Designing a minibinder against a Staphylococcus acyl-CoA dehydrogenase

The target is an acyl-CoA dehydrogenase from Staphylococcus, possibly a single domain of it, and the starting design is an 85-residue helical minibinder. Every structure and binding effect described here is computed, and none has been measured.

Target sequence: MCGVTNMNDMDNSFLITTEIQRKWIEKFKVIGDTFKAKAEYNDQHSQFPYKNIEWLIKEGYGKLTLPKEYGGEGATIEDMVILQSFLGELDGATALSIGWHVSVVGQIYEQKLWSQDMLEQFALKLIMVH

Starting design: SFSRAARFAAQILIDQFFMPLFNEYIVNGMSDEEFEKKLDEIMKKVVKILSKRGDSKKAKSLANDIKIAIKFLTKRWRNTFKNIQ

Backbone model:
């Protein structure tokens, strides 16, 4: 039960309480060895993990904190913190590189920083790739 | 690699300084040049925090990765915002 070197141990080290958390942790389990294998190489060669970021965006992680009414996952701050912590154990650079994005999206929509029309139309473009 | 606490501190610092900058760039038409200059200033603070808690070379590499991601994704956001207007 102890140790945090495999995906099952990491699940047991965090109290996984929501379906969003379970869904993404399962996805992270699938890709985890790939992320870990590239992390050391990328760090040693000062390379940005483009493929990891592209994978996360393609899988929908970029809309993690977008409210469901705008077509997102509707993840809470607690969900985001738990998922970012898990992702960071796979590759810190990947986690930090996408973490500001999911945090900013959540803040914009929670605080309604833009007009309602802009919030609605931007969400459509954020989800719909063109 | 950096500890979980160090990564969390870096994330909080980025969120604290970046939100106003991000809104100025996306909504208020800040130039790419000014955006990158201010982003570099924020990232220098991130390097300073991480270097005190770990390897300075790795801190710079991580900060550069974060900066690349920010530039990559915010240009998409700005273009999206402009196309809506």
């Amino acid at each position: 039960m102890c140790g945090v070197t495999n995906m099952n141990d990491m699940d047991n080290s965090f109290l996984i309480t929501t379906e969003i958390q379970r869904k993404w942790i399962e996805k992270f389990k699938v890709i985890g060895d790939t992320f870990k294998a590239k992390a050391e190489y990328n760090d040693q060669h000062s390379q940005f993990p483009y493929k990891n970021i592209e994978w996360l965006i393609k899988e929908g992680y970029g809309k993690l904190t977008l409210p469901k009414e705008y077509g997102g996952e509707g993840a809470t701050i607690e969900d985001m913190v738990i998922l970012q912590s898990f992702l960071g154990e796979l590759d810190g650079a990947t986690a930090l590189s996408i973490g500001w994005h999911v945090s900013v999206v959540g803040q914009i929509y929670e605080q309604k920083l833009w007009s309602q029309d802009m919030l609605e139309q931007f969400a459509l473009k954020l989800i719909m790739v063109h | 690699s950096f500890s979980r606490a160090a990564r969390f501190a870096a994330q909080i610092l980025i969120d604290q300084f970046f939100m106003p900058l991000f809104n100025e760039y996306i909504v208020n038409g800040m130039s790419d040049e000014e955006f990158e200059k201010k982003l570099d200033e924020i990232m220098k603070k991130v390097v300073k925090i991480l270097s005190k808690r770990g390897d300075s070379k790795k801190a710079k590499s991580l900060a550069n990765d974060i900066k690349i991601a920010i530039k990559f994704l915010t240009k998409r956001w700005r273009n999206t915002f402009k196309n809506i207007q």

The binder lays helices 1 and 3 against a mostly helical face of the target. At one end, binder Arg4 and Arg7 form salt bridges with target Glu89. In the middle, nonpolar side chains from both helices gather around target Trp100. At the other end, the binder meets target Trp114, Met118 and Phe122. Each variant is made from, and compared with, the best design so far, called the incumbent.

Variant 1. True or false: V27G is predicted to make the design a weaker binder. Result: True, it is predicted to be weaker. Binder Val27, in helix 1, rests against target Trp114. Glycine has no side chain to offer that ring and tends to loosen helices. Either could matter, but the variant's placement is too uncertain to show its contacts. The starting design remains the incumbent.

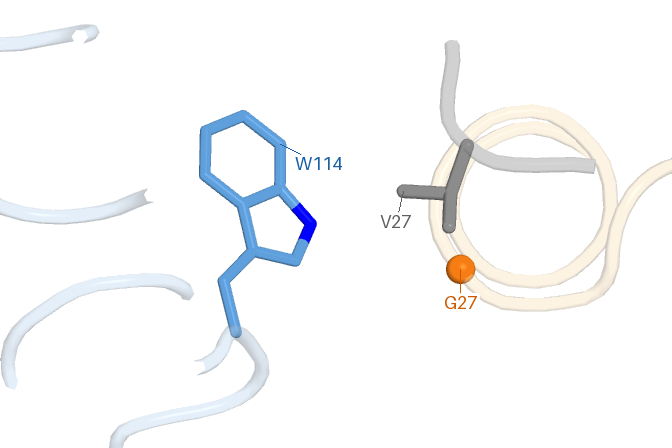
V27G beside target Trp114, with the old side chain in gray, the new residue in orange and the target's residues in blue. The close-ups each come from a single predicted structure, whose polar contacts are dashed; the text goes by what most predictions agree on, which may be fewer bonds.

Variant 2. True or false: I68A with I70Q changes predicted binding very little. Result: False; predicted binding deteriorates. In helix 3, binder Ile68 touches target Phe48 and Tyr50, while binder Ile70 touches target Trp100. Shrinking one and making the other polar plausibly strips nonpolar cover from these rings. No reliable pose emerges, and the two effects cannot be separated. Both substitutions are dropped.

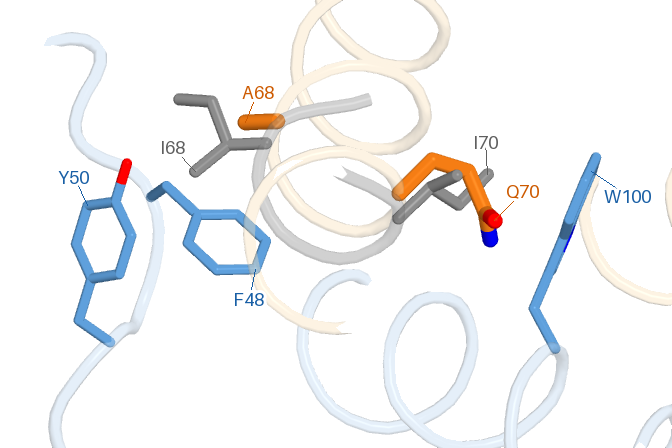
I68A and I70Q with target Phe48, Tyr50 and Trp100.

Variant 3. What happens to predicted affinity when D15E is introduced? Result: Predicted affinity falls. Binder Asp15, in helix 1, hydrogen-bonds to target Ser103. Glutamate keeps the charge but is one carbon longer, so it may overshoot that partner. This is an inference, since the variant cannot be positioned with confidence. Asp15 stays.

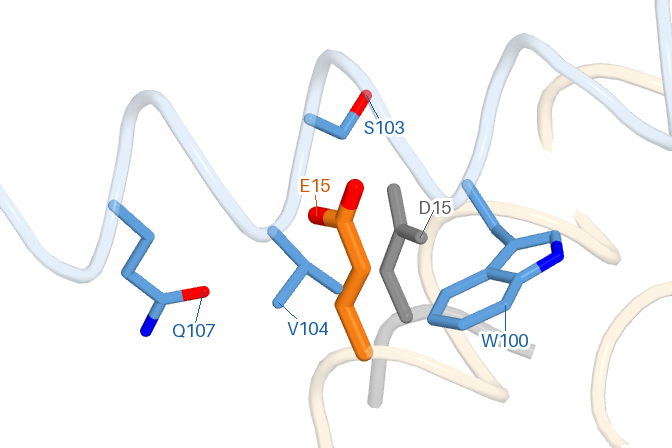
D15E with target Trp100, Ser103, Val104 and Gln107.

Variant 4. True or false: A69S with F72E weakens modelled binding. Result: False, modelled binding strengthens. Binder Ala69, in helix 3, lies against target Phe48 and Ser97. Serine keeps those contacts and adds hydrogen bonds to the target's Ser97 backbone and Trp100. Binder Phe72 has no lasting contact, and glutamate there only grazes target Tyr50. The new bonds may outweigh losses elsewhere, including binder Trp77's hydrogen bond to target His101, but neither substitution is tested alone. Both enter the incumbent.

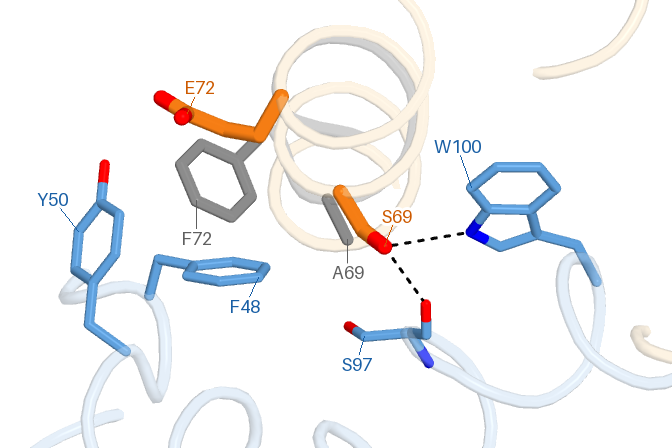
A69S and F72E with target Phe48, Tyr50, Ser97 and Trp100.

Variant 5. True or false: compared with the incumbent, M19Q with L62K leaves expected binding nearly unchanged. Result: False; expected binding deteriorates sharply. Binder Met19, in helix 1, nestles among target Val104, Gln107, Ile108 and Leu113. Binder Leu62, in helix 3, covers target Ala93 and Leu96. A polar amide and a charged amine probably suit these greasy patches poorly, though there is no dependable pose to show which matters more. Neither is kept.

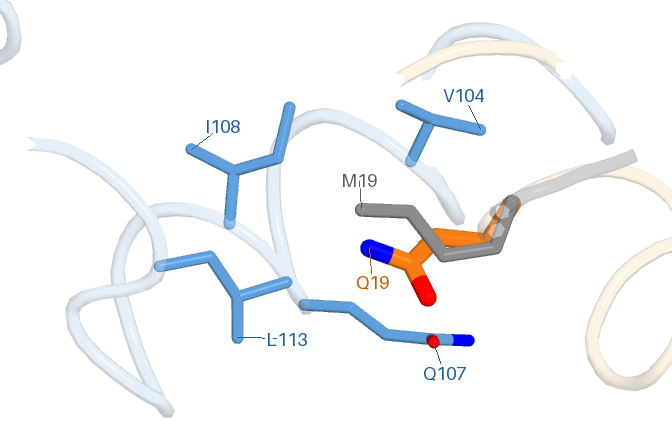
M19Q with target Val104, Gln107, Ile108 and Leu113.

Variant 6. What does F81L do to computed affinity? Result: Computed affinity rises substantially. Binder Phe81, late in helix 3, contacts target Trp114 and Phe122. Leucine retains both and also reaches target Gln121, while binder Trp77 gains target Leu126. A smaller, more pliable nonpolar side chain may settle better between the target's rings, although the modest contact changes do not fully explain so large a gain. Leu81 is carried forward.

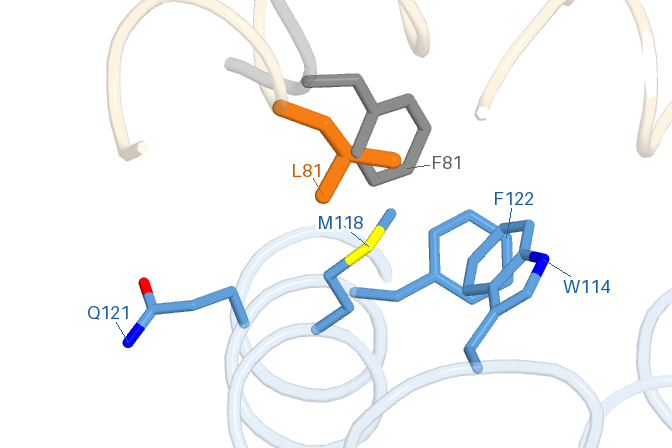
F81L with target Trp114, Met118, Gln121 and Phe122.

Variant 7. True or false: M19L with I84Y is expected to give a weaker binder. Result: False, it is expected to be stronger. At binder position 19, leucine keeps target Gln107 and Ile108 and trades Val104 for Leu113, preserving the site's nonpolar character. In the binder's tail, Ile84 touches target Gln121 and Lys125; tyrosine gives up the lysine but hydrogen-bonds to the glutamine. Either substitution could account for the gain, and both join the incumbent.

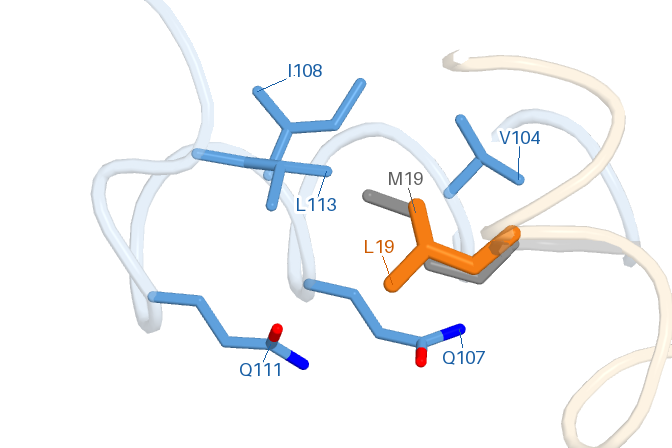
M19L with target Val104, Gln107, Ile108, Gln111 and Leu113.

Variant 8. True or false: T80E has very little effect on predicted binding. Result: False; predicted binding improves. Binder Thr80, in helix 3, leans on target Lys125, and glutamate does the same. A negative charge beside lysine is plausibly favorable, although no salt bridge appears in this model. Binder Phe22, Glu72 and Leu73 also gain contact with target Trp100, Tyr50 and His101, respectively. Glu80 is retained.

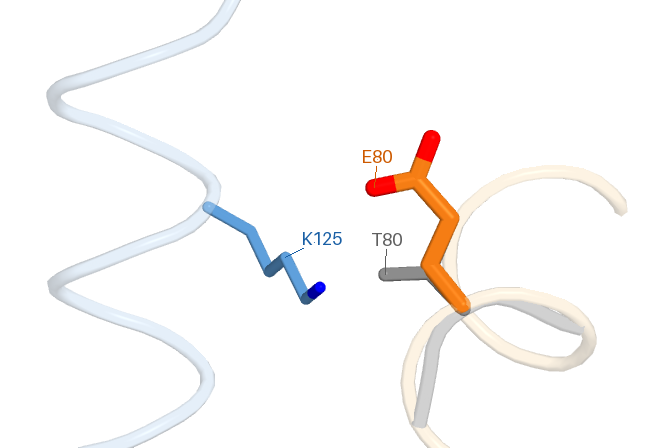
T80E beside target Lys125.

Variant 9. How does modelled affinity respond to R53H? Result: Modelled affinity falls. Binder position 53 lies in helix 2, and neither arginine nor histidine there holds a steady contact with the target. Helix 1 contacts shift, with binder Arg4 leaving target Glu89 and binder Phe8 leaving target Val81. An effect on the binder's own fold is possible, but the contacts give no direct explanation. Arg53 stays.

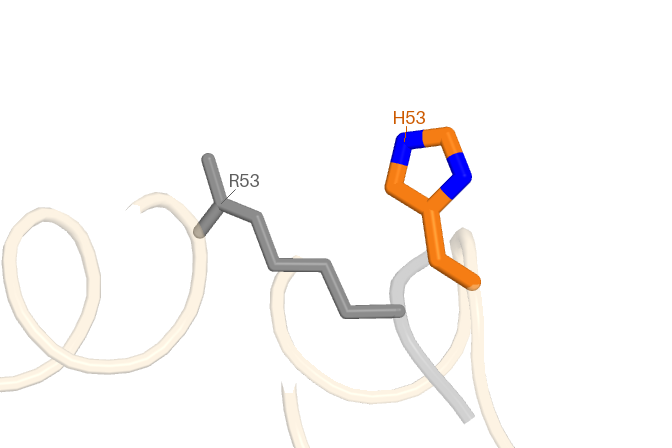
R53H, with the old binder laid onto the new pose and no target residue near enough to draw.

Variant 10. True or false: N23D is predicted to weaken the binder's hold on the target. Result: False; predicted binding barely shifts. Binder Asn23, in helix 1, touches target Leu113 and hydrogen-bonds to target Trp114. Aspartate does both as well, probably because it is similar in size and can also accept a bond from the tryptophan's NH. With no clear gain, the incumbent keeps Asn23.

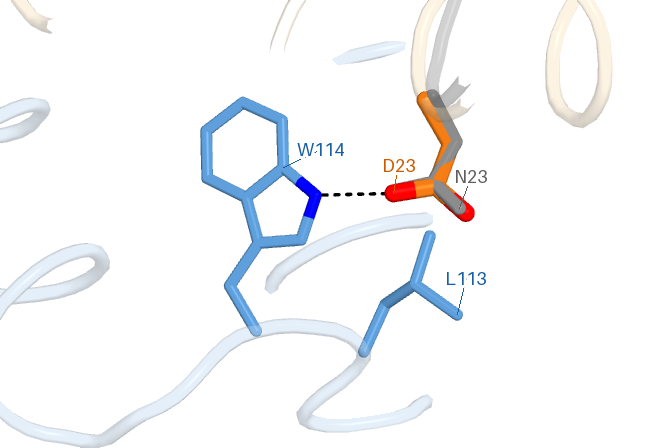
N23D with target Leu113 and Trp114.

Variant 11. True or false: R7N leaves computed binding much as it is. Result: False; computed binding deteriorates. Binder Arg7, in helix 1, forms a salt bridge with target Glu89, hydrogen-bonds to the target's Ser85 backbone and touches its Gly88 and Leu96. The shorter, neutral asparagine keeps Leu96 and bonds to the target's Gly92 backbone instead. That bond apparently cannot make up for the lost reach and charge pairing, so Arg7 remains.

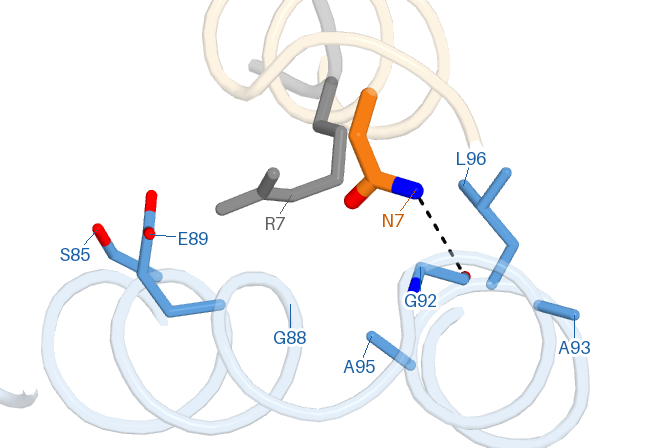
R7N with target Ser85, Gly88, Glu89, Gly92, Ala93, Ala95 and Leu96.

Variant 12. What happens to expected affinity with F8L and W77Y together? Result: Expected affinity falls. Binder Phe8, in helix 1, reaches target Val81, a contact leucine does not sustain. Binder Trp77, in helix 3, hydrogen-bonds to target His101 and spreads across target Phe122, Lys125, Leu126 and Val129. Tyrosine keeps most of this and adds a bond to target His130, but loses Lys125. Reduced side-chain bulk at either position may be responsible. Both substitutions are set aside.

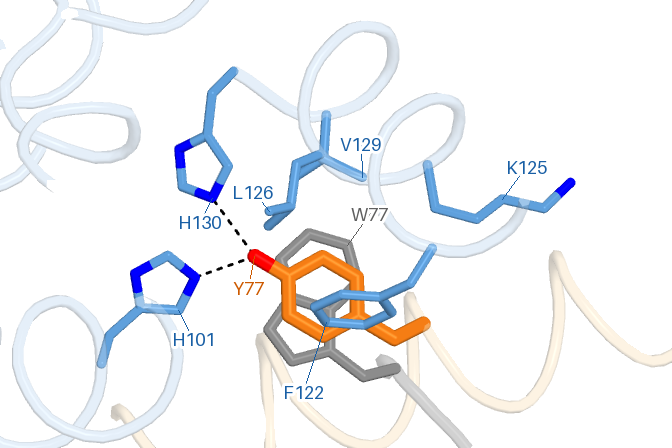
W77Y with target His101, Phe122, Lys125, Leu126, Val129 and His130.

Variant 13. True or false: I26V with D65S makes the design a weaker binder in the model. Result: True, modelled binding is much weaker. Binder position 26, in helix 1, still touches target Trp114, and position 65, in helix 3, still touches target Phe48. Both side chains shrink, and binder Arg4, Arg7 and Phe8 lose contacts elsewhere, which may signal a poorer overall fit. The local contacts do not explain the size of the drop. The incumbent stands.

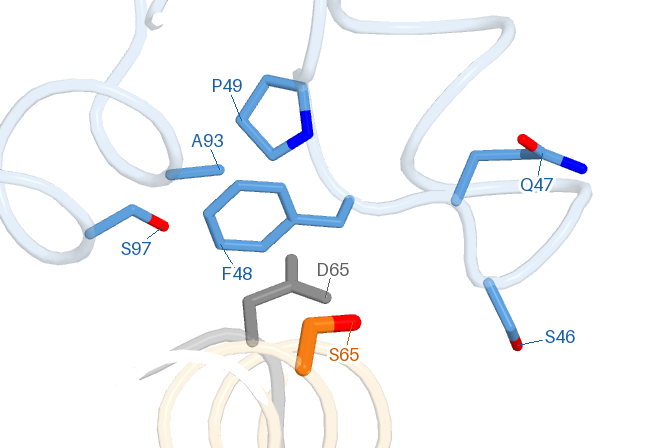
D65S with target Ser46, Gln47, Phe48, Pro49, Ala93 and Ser97.

Variant 14. True or false: F18V with R76E hardly alters predicted binding. Result: False; predicted binding deteriorates greatly. Binder Phe18, in helix 1, sits against target Trp100 and Val104, which valine scarcely reaches. Binder Arg76, in helix 3, only brushes target Val129, and glutamate makes no lasting contact. A gap left by the missing ring is the likelier cause, though the charge reversal may contribute. Neither substitution is adopted.

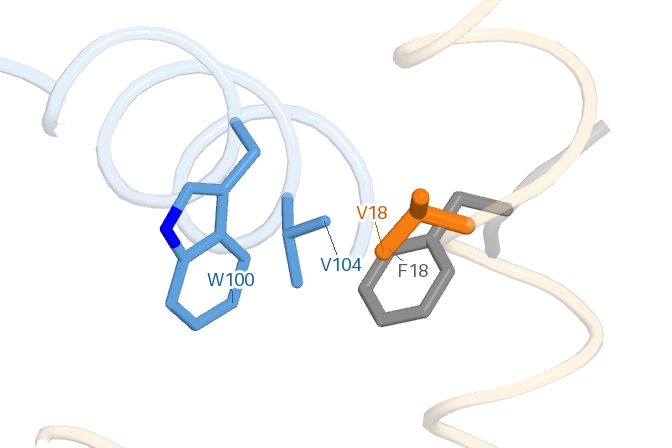
F18V with target Trp100 and Val104.

Variant 15. Where does computed affinity go when V27L and L62E are introduced? Result: Computed affinity falls steeply. At binder position 27, leucine meets target Trp114 and Met118 just as valine does. At position 62, glutamate keeps target Leu96 but loses leucine's contact with Ala93. Together with variant 5, this suggests that the patch disfavors charge of either sign, although both tests include a second substitution. Val27 and Leu62 stay.

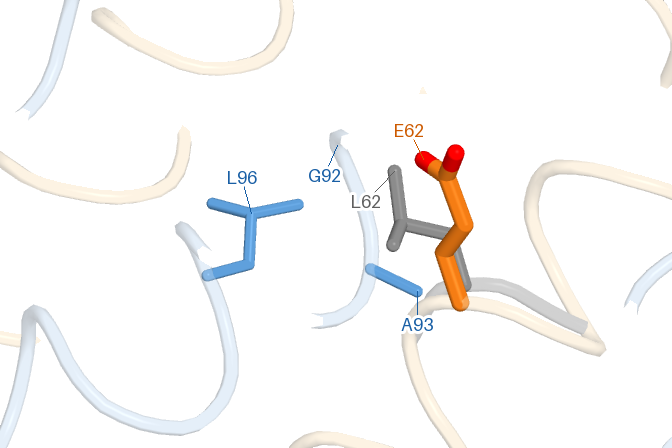
L62E with target Gly92, Ala93 and Leu96.

Variant 16. True or false: L73T is expected to weaken binding. Result: True, expected binding is weaker. Binder Leu73, in helix 3, spans target Trp100 and His101, whereas threonine reaches only Trp100. Being shorter, more polar and less suited to a helix, threonine probably fills this central site less well. Leu73 is kept.

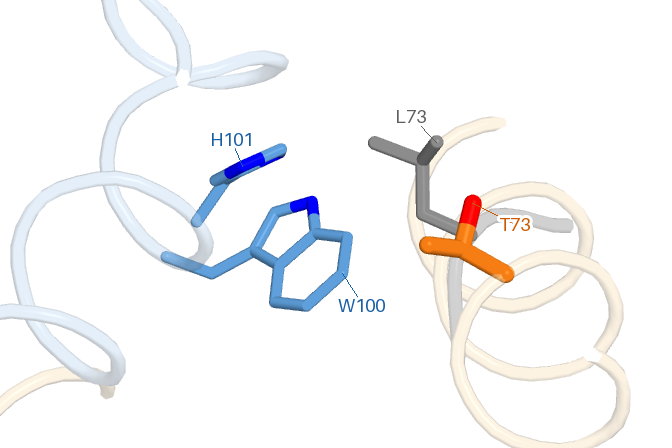
L73T with target Trp100 and His101.

The best design overall is variant 8, which carries M19L, A69S, F72E, T80E, F81L and I84Y. It is predicted to bind far better than the starting design, and its interface is modelled with confidence.

Final design: SFSRAARFAAQILIDQFFLPLFNEYIVNGMSDEEFEKKLDEIMKKVVKILSKRGDSKKAKSLANDIKISIKELTKRWRNELKNYQ

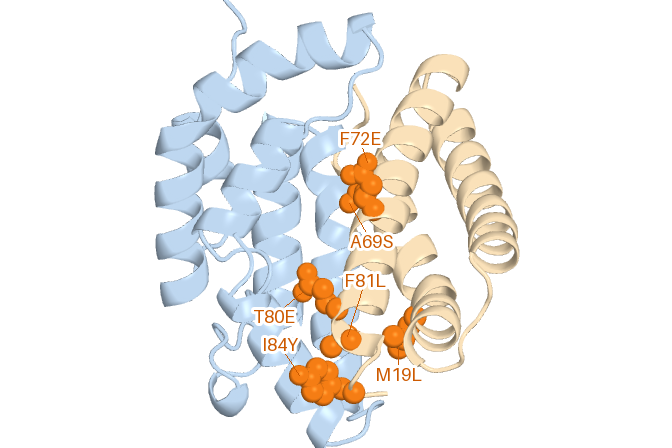
The whole final complex, with the target in pale blue, the binder in pale orange and the side chains that differ from the start as orange spheres.

What does this target want from a binder? The predictions favor a well-filled nonpolar center, with binder Phe18, Phe22, Ile70 and Leu73 around target Trp100, and the broad ring of binder Trp77 between target His101 and Phe122. On either side they favor binder Leu62 over target Ala93 and Leu96, binder Leu19 against target Ile108 and Leu113, and binder Ile26 and Val27 against target Trp114. At binder position 81, leucine is strongly preferred to phenylalanine.

Among polar groups, the predictions favor a long, positive Arg7 facing target Glu89, a short Asp15 facing target Ser103 and a negative Glu80 near target Lys125. Binder position 23 accepts asparagine or aspartate. Binder Ser69, Glu72 and Tyr84 belong to favored pairs of substitutions, so their separate contributions are unknown.

The predictions disfavor glycine at binder position 27, threonine at 73 and histidine at 53, even though that position lies off the interface. With less certainty, because the evidence comes from paired substitutions, they also disfavor charge at 62, a polar side chain at 19 or 70, and smaller side chains at 8, 18, 26, 65, 68 and 77.